Mutating a minibinder against a Bacteroides regulator

The target was a putative transcriptional regulator from Bacteroides thetaiotaomicron.

Target sequence: MKDSTLQKLIDDLQQAVHTFFCTIDTGYVYPDEISGINHDIYSQINKLYDRQEEVMTTDQEAALCLALLMGYSVSMYANPEDEEKRKSVLVHSHRVLNSLPSSSLKHQLQDQLLKME

Starting binder: GPSLFREIIRFLIEESPSPLYFLVMRLIWQYISEYEKAFPGEPITDDEDVLEGIIELLEKILEAAEEAGASEEFKEELESLKEEAEEKKEEQ

Co-folded model of the target and the binder:
């Protein structure tokens, strides 16, 4: 049984990253707004990361990896612990990718991995 | 139209090679944080001081890219963005 809260965390993080790029693309760059969005993304990364063992299916696991990689791709937080977490998610993502059938999700995860390696 | 700073941060987020990623992100966010402290609530625009800051930012990233052995393609794009900033600054 899937936890609807875990799926919401996955979806929210993906949405937050899309919002970050939309904010950059559609207006003036307001530093306080961009910094606030980035801080929120960092909070969501950590919430989702701490719950990654709750995934129930390979598709949810892949979506979780994709969301975390998207978050790390724009996060300003680069402490050694964050760097280790990012590397761990890269390794996890490659493992999940190998077990995924051809799908939009697989392609999205592949594309995100290519951007970050 | 969109500011040069916006174009540059989008490029750097999307195209920076993995070894440079955290340095690039730190430099971008340091600039944004310092700007907010100096000009609370103001947008980053293409004025002369911002364009000078962009040039300095790109020079730091270029230096790091040389040290890390980044591709010539990436370095050429950085130089192109720097030249664009210099050209816009002269138009002021």
């Amino acid at each position: 049984m899937k936890d609807s809260t875990l799926q919401k965390l996955i979806d929210d993080l993906q949405q937050a990253v899309h919002t970050f790029f939309c904010t950059i693309d559609t207006g003036y760059v307001y530093p306080d707004e961009i910094s606030g969005i980035n801080h929120d993304i960092y909070s969501q990364i950590n919430k989702l990361y701490d719950r990654q063992e709750e995934v129930m299916t390979t598709d949810q696991e892949a979506a979780l990896c994709l969301a975390l990689l998207m978050g790390y791709s724009v996060s300003m937080y680069a402490n050694p612990e964050d760097e280790e977490k990012r590397k761990s998610v890269l390794v996890h993502s490659h493992r999940v990718l190998n077990s995924l059938p051809s799908s939009s999700l697989k392609h999205q995860l592949q594309d995100q991995l290519l951007k970050m390696e | 139209g969109p500011s040069l700073f916006r174009e540059i941060i989008r490029f750097l987020i999307e195209e920076s090679p993995s070894p440079l990623y955290f340095l690039v992100m730190r430099l971008i966010w340091q600039y944004i944080s310092e700007y907010e402290k100096a000009f609370p609530g103001e947008p980053i625009t293409d004025d002369e001081d911002v364009l000078e800051g962009i040039i300095e930012l790109l020079e730091k990233i270029l230096e790091a890219a040389e040290e890390a052995g980044a591709s010539e393609e990436f370095k050429e794009e950085l130089e192109s963005l720097k030249e664009e900033a210099e050209e816009k600054k002269e138009e002021q």

All structures and changes in binding described here were computed, not measured.

The W29Q mutant, set against the starting design, was a stronger predicted binder. Trp29, in the binder's second helix, had rested against target Asn38 and Met76, whereas glutamine touched only Met76. The contacts did not explain the gain, though the bulky ring may have fitted poorly. This mutant became the running best.

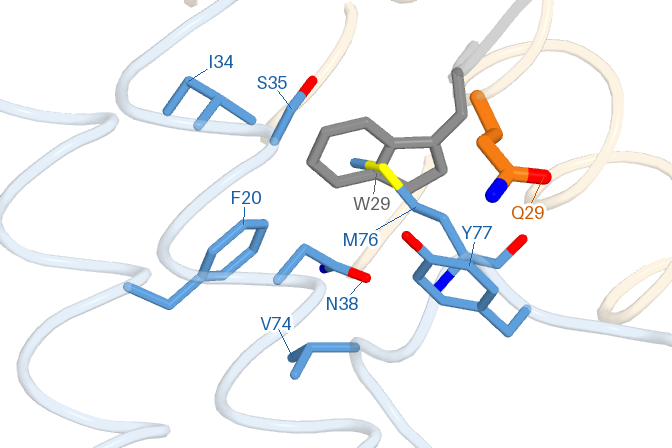
W29Q near target Asn38 and Met76, with the old side chain gray, the new one orange and target residues blue. The close-ups each come from a single predicted structure, whose polar contacts are dashed; the discussion ignores those that don't recur across predictions.

The model estimated that R10M greatly diminished binding. Arg10, in the binder's first helix, had lain against target Phe21 and formed a salt bridge with Asp25. Methionine offers a flexible hydrophobic chain but is a poor partner for a carboxylate, which may be why no reliable complex emerged. Arg10 stayed.

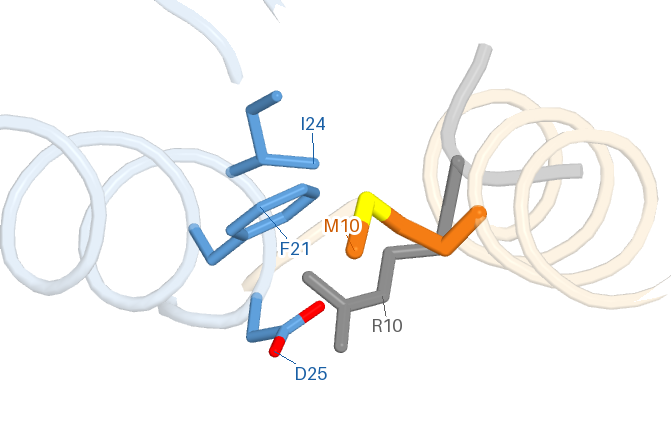
R10M laid onto the earlier pose, with target Phe21, Ile24 and Asp25.

With E36K, binding was expected to stay about level with the running best. Glu36, in the binder's second helix, sat near the like charge of target Asp32. Lysine removed that pairing and touched both Pro31 and Asp32, but formed no salt bridge. Charge here seemed to matter little, and the mutation was not kept.

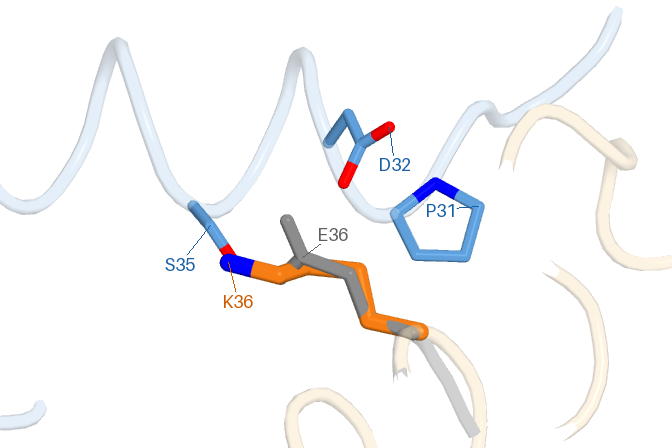
E36K beside target Pro31, Asp32 and Ser35.

According to the prediction, F22L, R26V and Y35F together made the binder no better or worse at holding the target. All lay in the second helix. Phe22 had reached target Ala78, Glu83 and Arg86, while the smaller leucine reached only Ala78. Arg26 had no steady partner, valine just grazed Ala78, and Phe35 met target Pro31 as tyrosine had. Small gains and losses could have cancelled, and none of the mutations was kept.

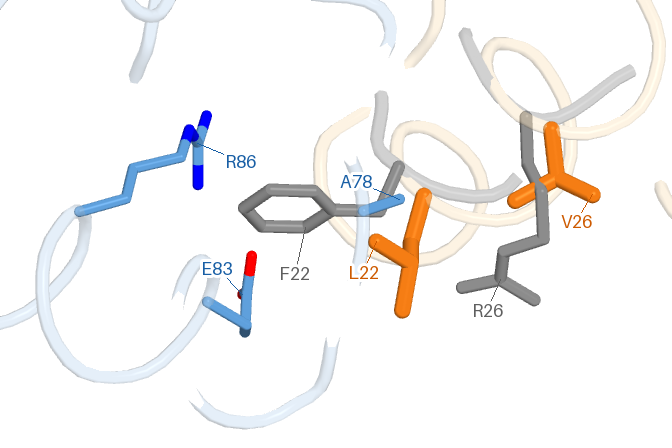
F22L and R26V with target Ala78, Glu83 and Arg86.

Q30E was modeled next, and it appeared to leave binding essentially unaffected. Neither side chain at this position in the binder's second helix made lasting contact with the target, so the added charge probably had little to act on. Gln30 remained.

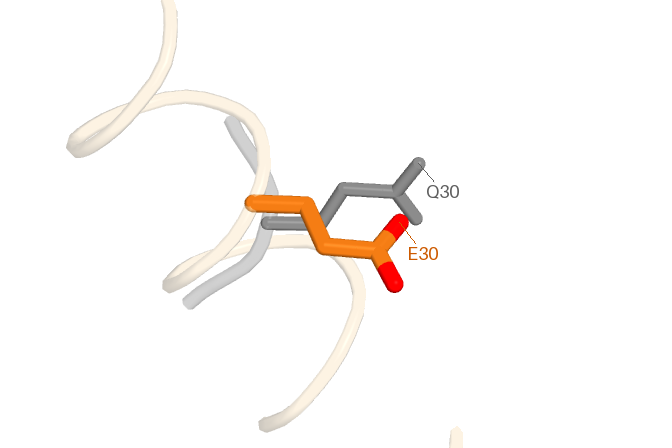
Q30E, with no target residue close enough to be drawn.

The mutant combining E14D, R26V and E36K was a much weaker predicted binder than the running best. Glu14, in the binder's first helix, had only brushed target Phe21, Arg26 had been unengaged, and Glu36 had lain against target Asp32. The mutant could not be placed reliably and was discarded. These modest contacts did not explain the loss, especially as R26V and E36K had each appeared in a neutral mutant.

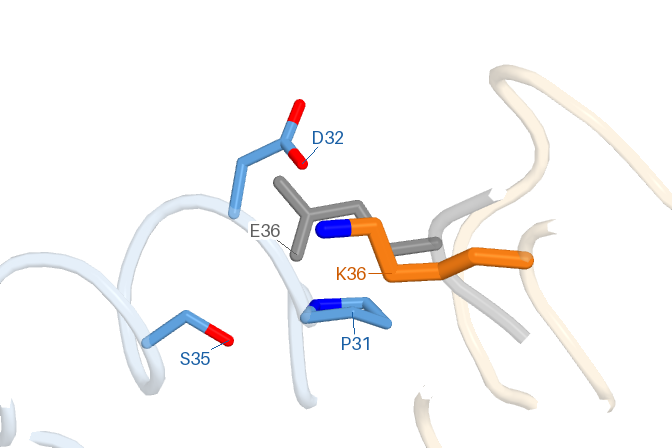
E36K laid onto the earlier pose, with target Pro31, Asp32 and Ser35.

The model estimated that F22L with M25Q sharply reduced binding, and it found no dependable pose. Binder Met25, in the second helix, had leaned on target Met76. Making it polar while shrinking Phe22 plausibly weakened two neighboring hydrophobic contacts at once, although their shares could not be separated. Both mutations were dropped.

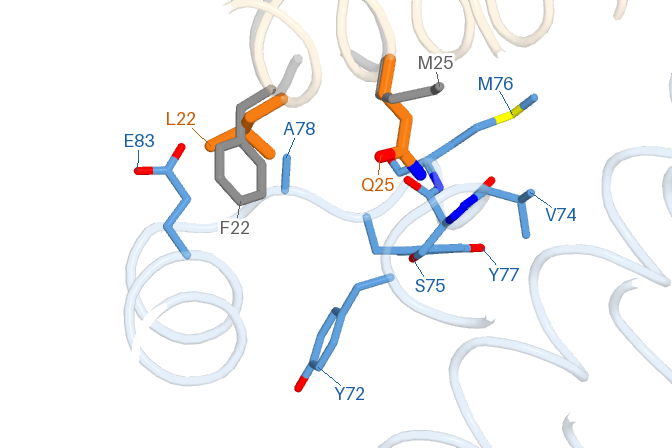
F22L and M25Q laid onto the earlier pose, near target Met76, Ala78 and Glu83.

With R6F and I28W, binding was expected to decrease relative to the running best. Arg6, in the binder's first helix, had lain along target Ile24, Asp25 and Val29, and Ile28, in the second, against Met76. Phenylalanine lacks arginine's charge and hydrogen bonding, and tryptophan needs far more room than isoleucine. Either could have contributed, but the pose was too uncertain to tell, and neither was kept.

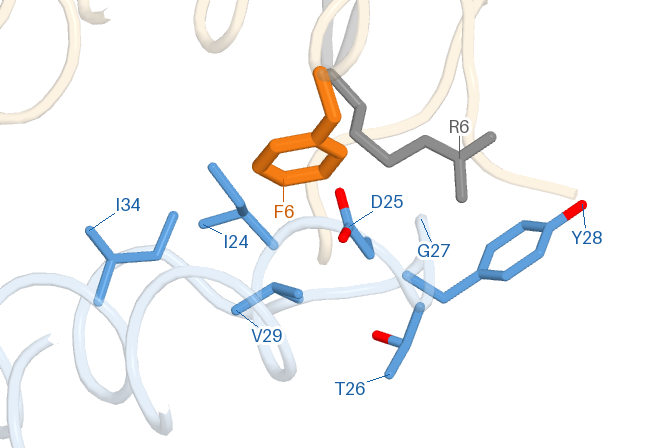
R6F among target Ile24, Asp25, Gly27 and Val29.

According to the prediction, F22A with Q29I made the binder far worse at holding the target. Alanine removed the ring that had spanned target Ala78, Glu83 and Arg86, while isoleucine replaced a polar side chain beside target Met76. The lost ring was a plausible cause, but with two changes and no trustworthy complex this remained an inference. The running best stood.

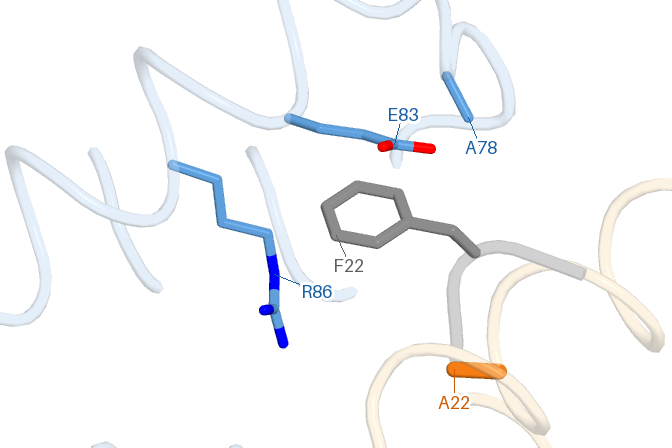
F22A laid onto the earlier pose, with target Ala78, Glu83 and Arg86.

Q29E and E36G were modeled together and appeared to enhance binding. Glu29 kept the contact with target Met76. Gly36 barely reached target Pro31 and no longer set a negative charge against Asp32. Relief of repulsion was a doubtful explanation, since E36K had also removed it without benefit. Neither mutation could be credited alone, and both were carried forward.

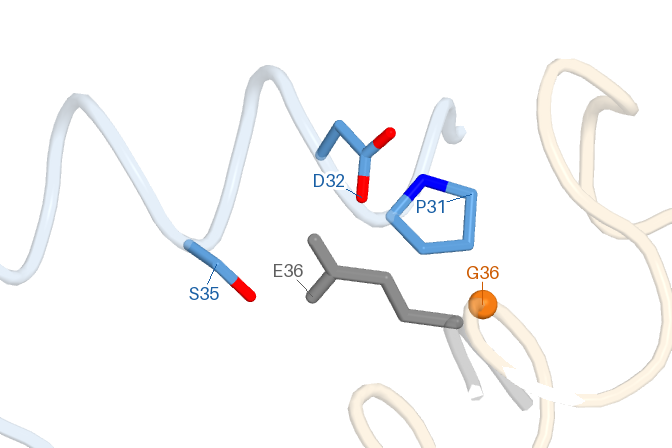
E36G beside target Pro31, Asp32 and Ser35.

The E14D mutant, set against the new running best, was a stronger predicted binder. Binder Glu14 now rested on target Phe21, whereas the shorter aspartate only skimmed Phe21 and Lys115. A nearby positive charge might suit aspartate, but no salt bridge was seen and the reason stayed unclear. E14D was kept, a reminder that a mutation from an unfavorable combination can deserve a separate test.

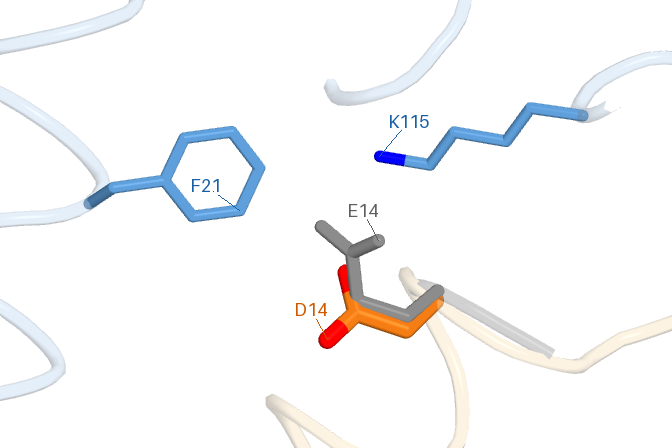
E14D with target Phe21 and Lys115.

The model estimated that F22L alone greatly diminished binding. Binder Phe22 had been seated against target Ala78 and Glu83, and with leucine no convincing complex formed. The broad, flat ring probably covered this surface better. Leucine had been tolerated earlier alongside R26V and Y35F, so its cost evidently depended on the surrounding sequence. Phe22 stayed.

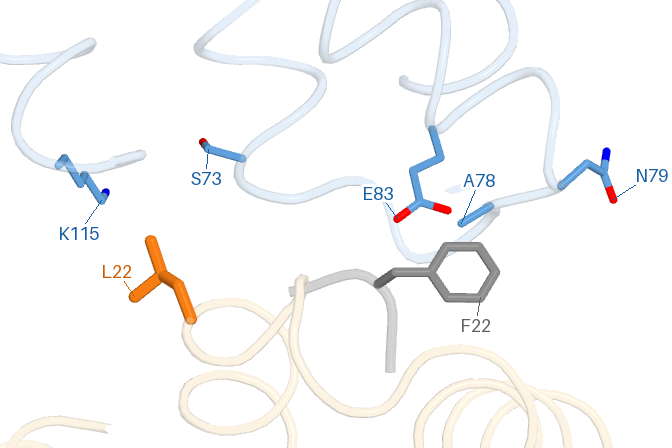
F22L laid onto the earlier pose, near target Ala78, Asn79 and Glu83.

With S16T and E29Q, binding was expected to increase relative to the running best. Position 16, in a binder loop, had no steady target contact with either side chain. The restored Gln29 touched target Met76 and Tyr77 and hydrogen-bonded to the latter, where glutamate had met only Met76. Elsewhere, binder Ser18 gained a hydrogen bond to target Arg86, and binder Phe22 reached Tyr72. The Tyr77 bond was an appealing explanation, though S16T may also have contributed. Both were carried forward.

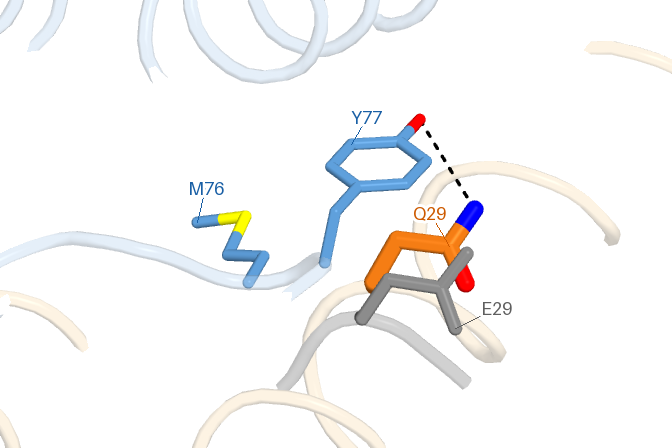
E29Q with target Met76 and Tyr77.

According to the prediction, M25Q with I28M made the binder much worse at holding the target. Binder Met25 had covered target Val74, Ser75 and Met76. Glutamine touched Ser75 and hydrogen-bonded to the backbone of Tyr72 and Ser75, while Met28 kept isoleucine's contact with Met76. Binder Arg26 also lost the hydrogen bonds it had by then formed with target Tyr77 and Asn79. The new polar contacts apparently did not repay these losses, and the mutant was set aside.

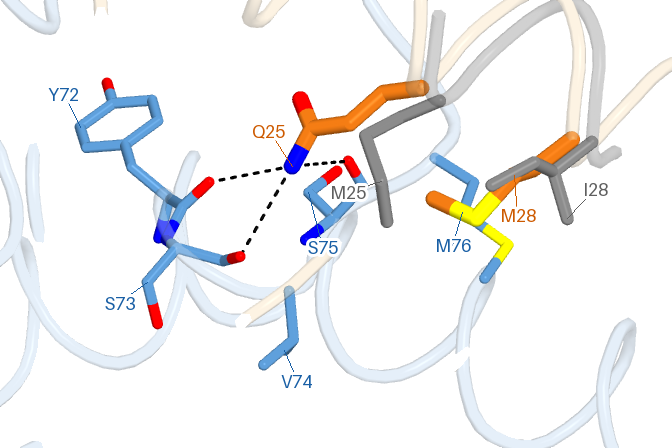
M25Q and I28M with target Tyr72, Val74, Ser75 and Met76.

R10Y, I28M and Y35F were modeled together and appeared to enhance binding. Tyr10 lay against target Phe21 and Ile24, as arginine had, and traded the Asp25 salt bridge for a hydrogen bond, while binder Arg6 took up a salt bridge to Asp25. Unlike methionine at position 10, tyrosine offered both hydrophobic surface and a good hydrogen-bond donor. Met28 and Phe35 maintained the contacts with target Met76 and Pro31. All three were kept and shared the credit. That I28M was accommodated here pointed to M25Q as the likelier problem in the preceding mutant.

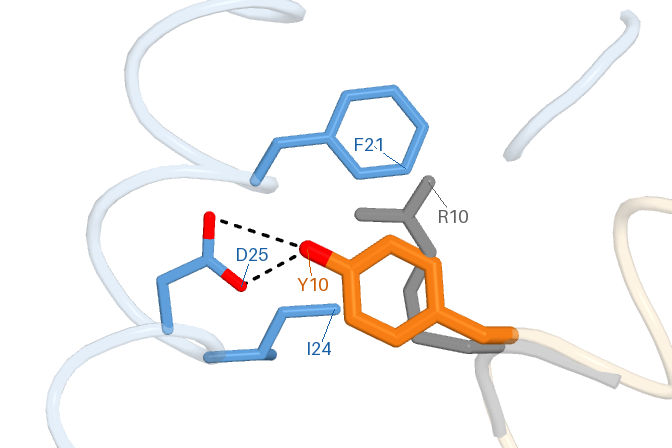
R10Y with target Phe21, Ile24 and Asp25.

The R26V mutant was a far weaker predicted binder than the running best. Binder Arg26 had lain against target Tyr77 and hydrogen-bonded to its backbone, whereas the short, nonpolar valine scarcely reached Ala78. The binder shifted, and its Phe22 lost target Asp82 and Arg86. R26V had been tolerated in a mutant made when Arg26 had no partner, but the arginine now seemed to steady the interface, and it stayed.

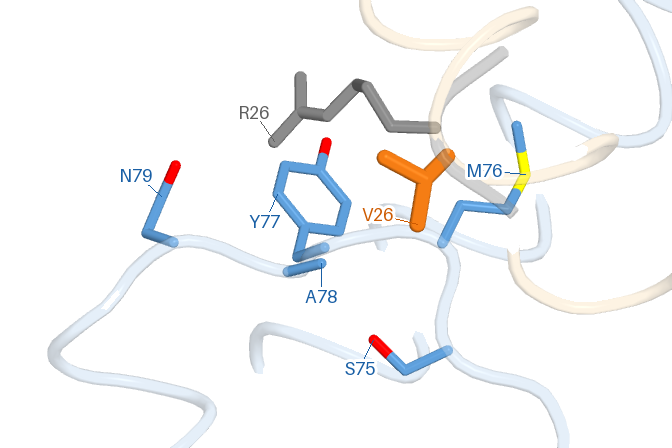
R26V beside target Tyr77, Ala78 and Asn79.

The best design overall was therefore the one completed by R10Y, I28M and Y35F, which also carried E14D, S16T, W29Q and E36G. It was predicted to bind far better than the start, with a confidently modeled interface.

Final binder: GPSLFREIIYFLIDETPSPLYFLVMRLMQQYISEFGKAFPGEPITDDEDVLEGIIELLEKILEAAEEAGASEEFKEELESLKEEAEEKKEEQ

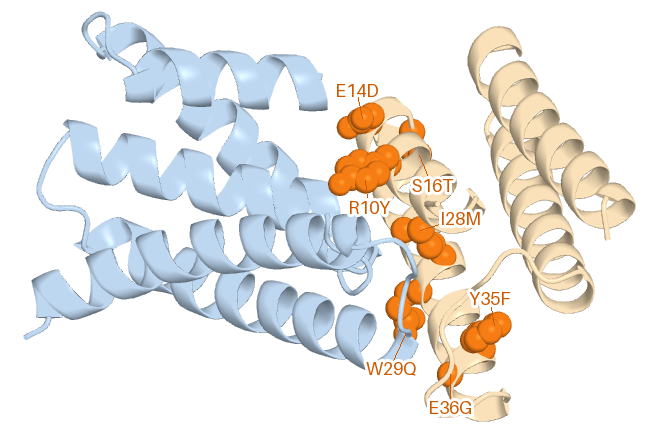
The final complex, with the target pale blue, the binder pale orange and side chains that differ from the start as orange spheres.

Against this target, the predictions favored a first helix that covered target Phe21 and Ile24 and gave Asp25 polar partners, through binder Tyr10 and Arg6, with Ile9 and Ile13 adding hydrophobic contact. In the second helix they favored an aromatic Phe22 over target Ala78 and Glu83, hydrophobic Met25 and Met28 against target Met76, and the long, polar Arg26 and Gln29 bonding to target Tyr77. Binder Ile32 and Phe35 covered target Pro31, and the Ile44 backbone paired with target Val29. The changes to avoid were methionine at position 10, shrinking Phe22 or an engaged Arg26, and probably a polar residue at 25. Large rings at 6 and 28 were disfavored as a pair, and charge swaps alone at 30 or 36 brought no predicted benefit.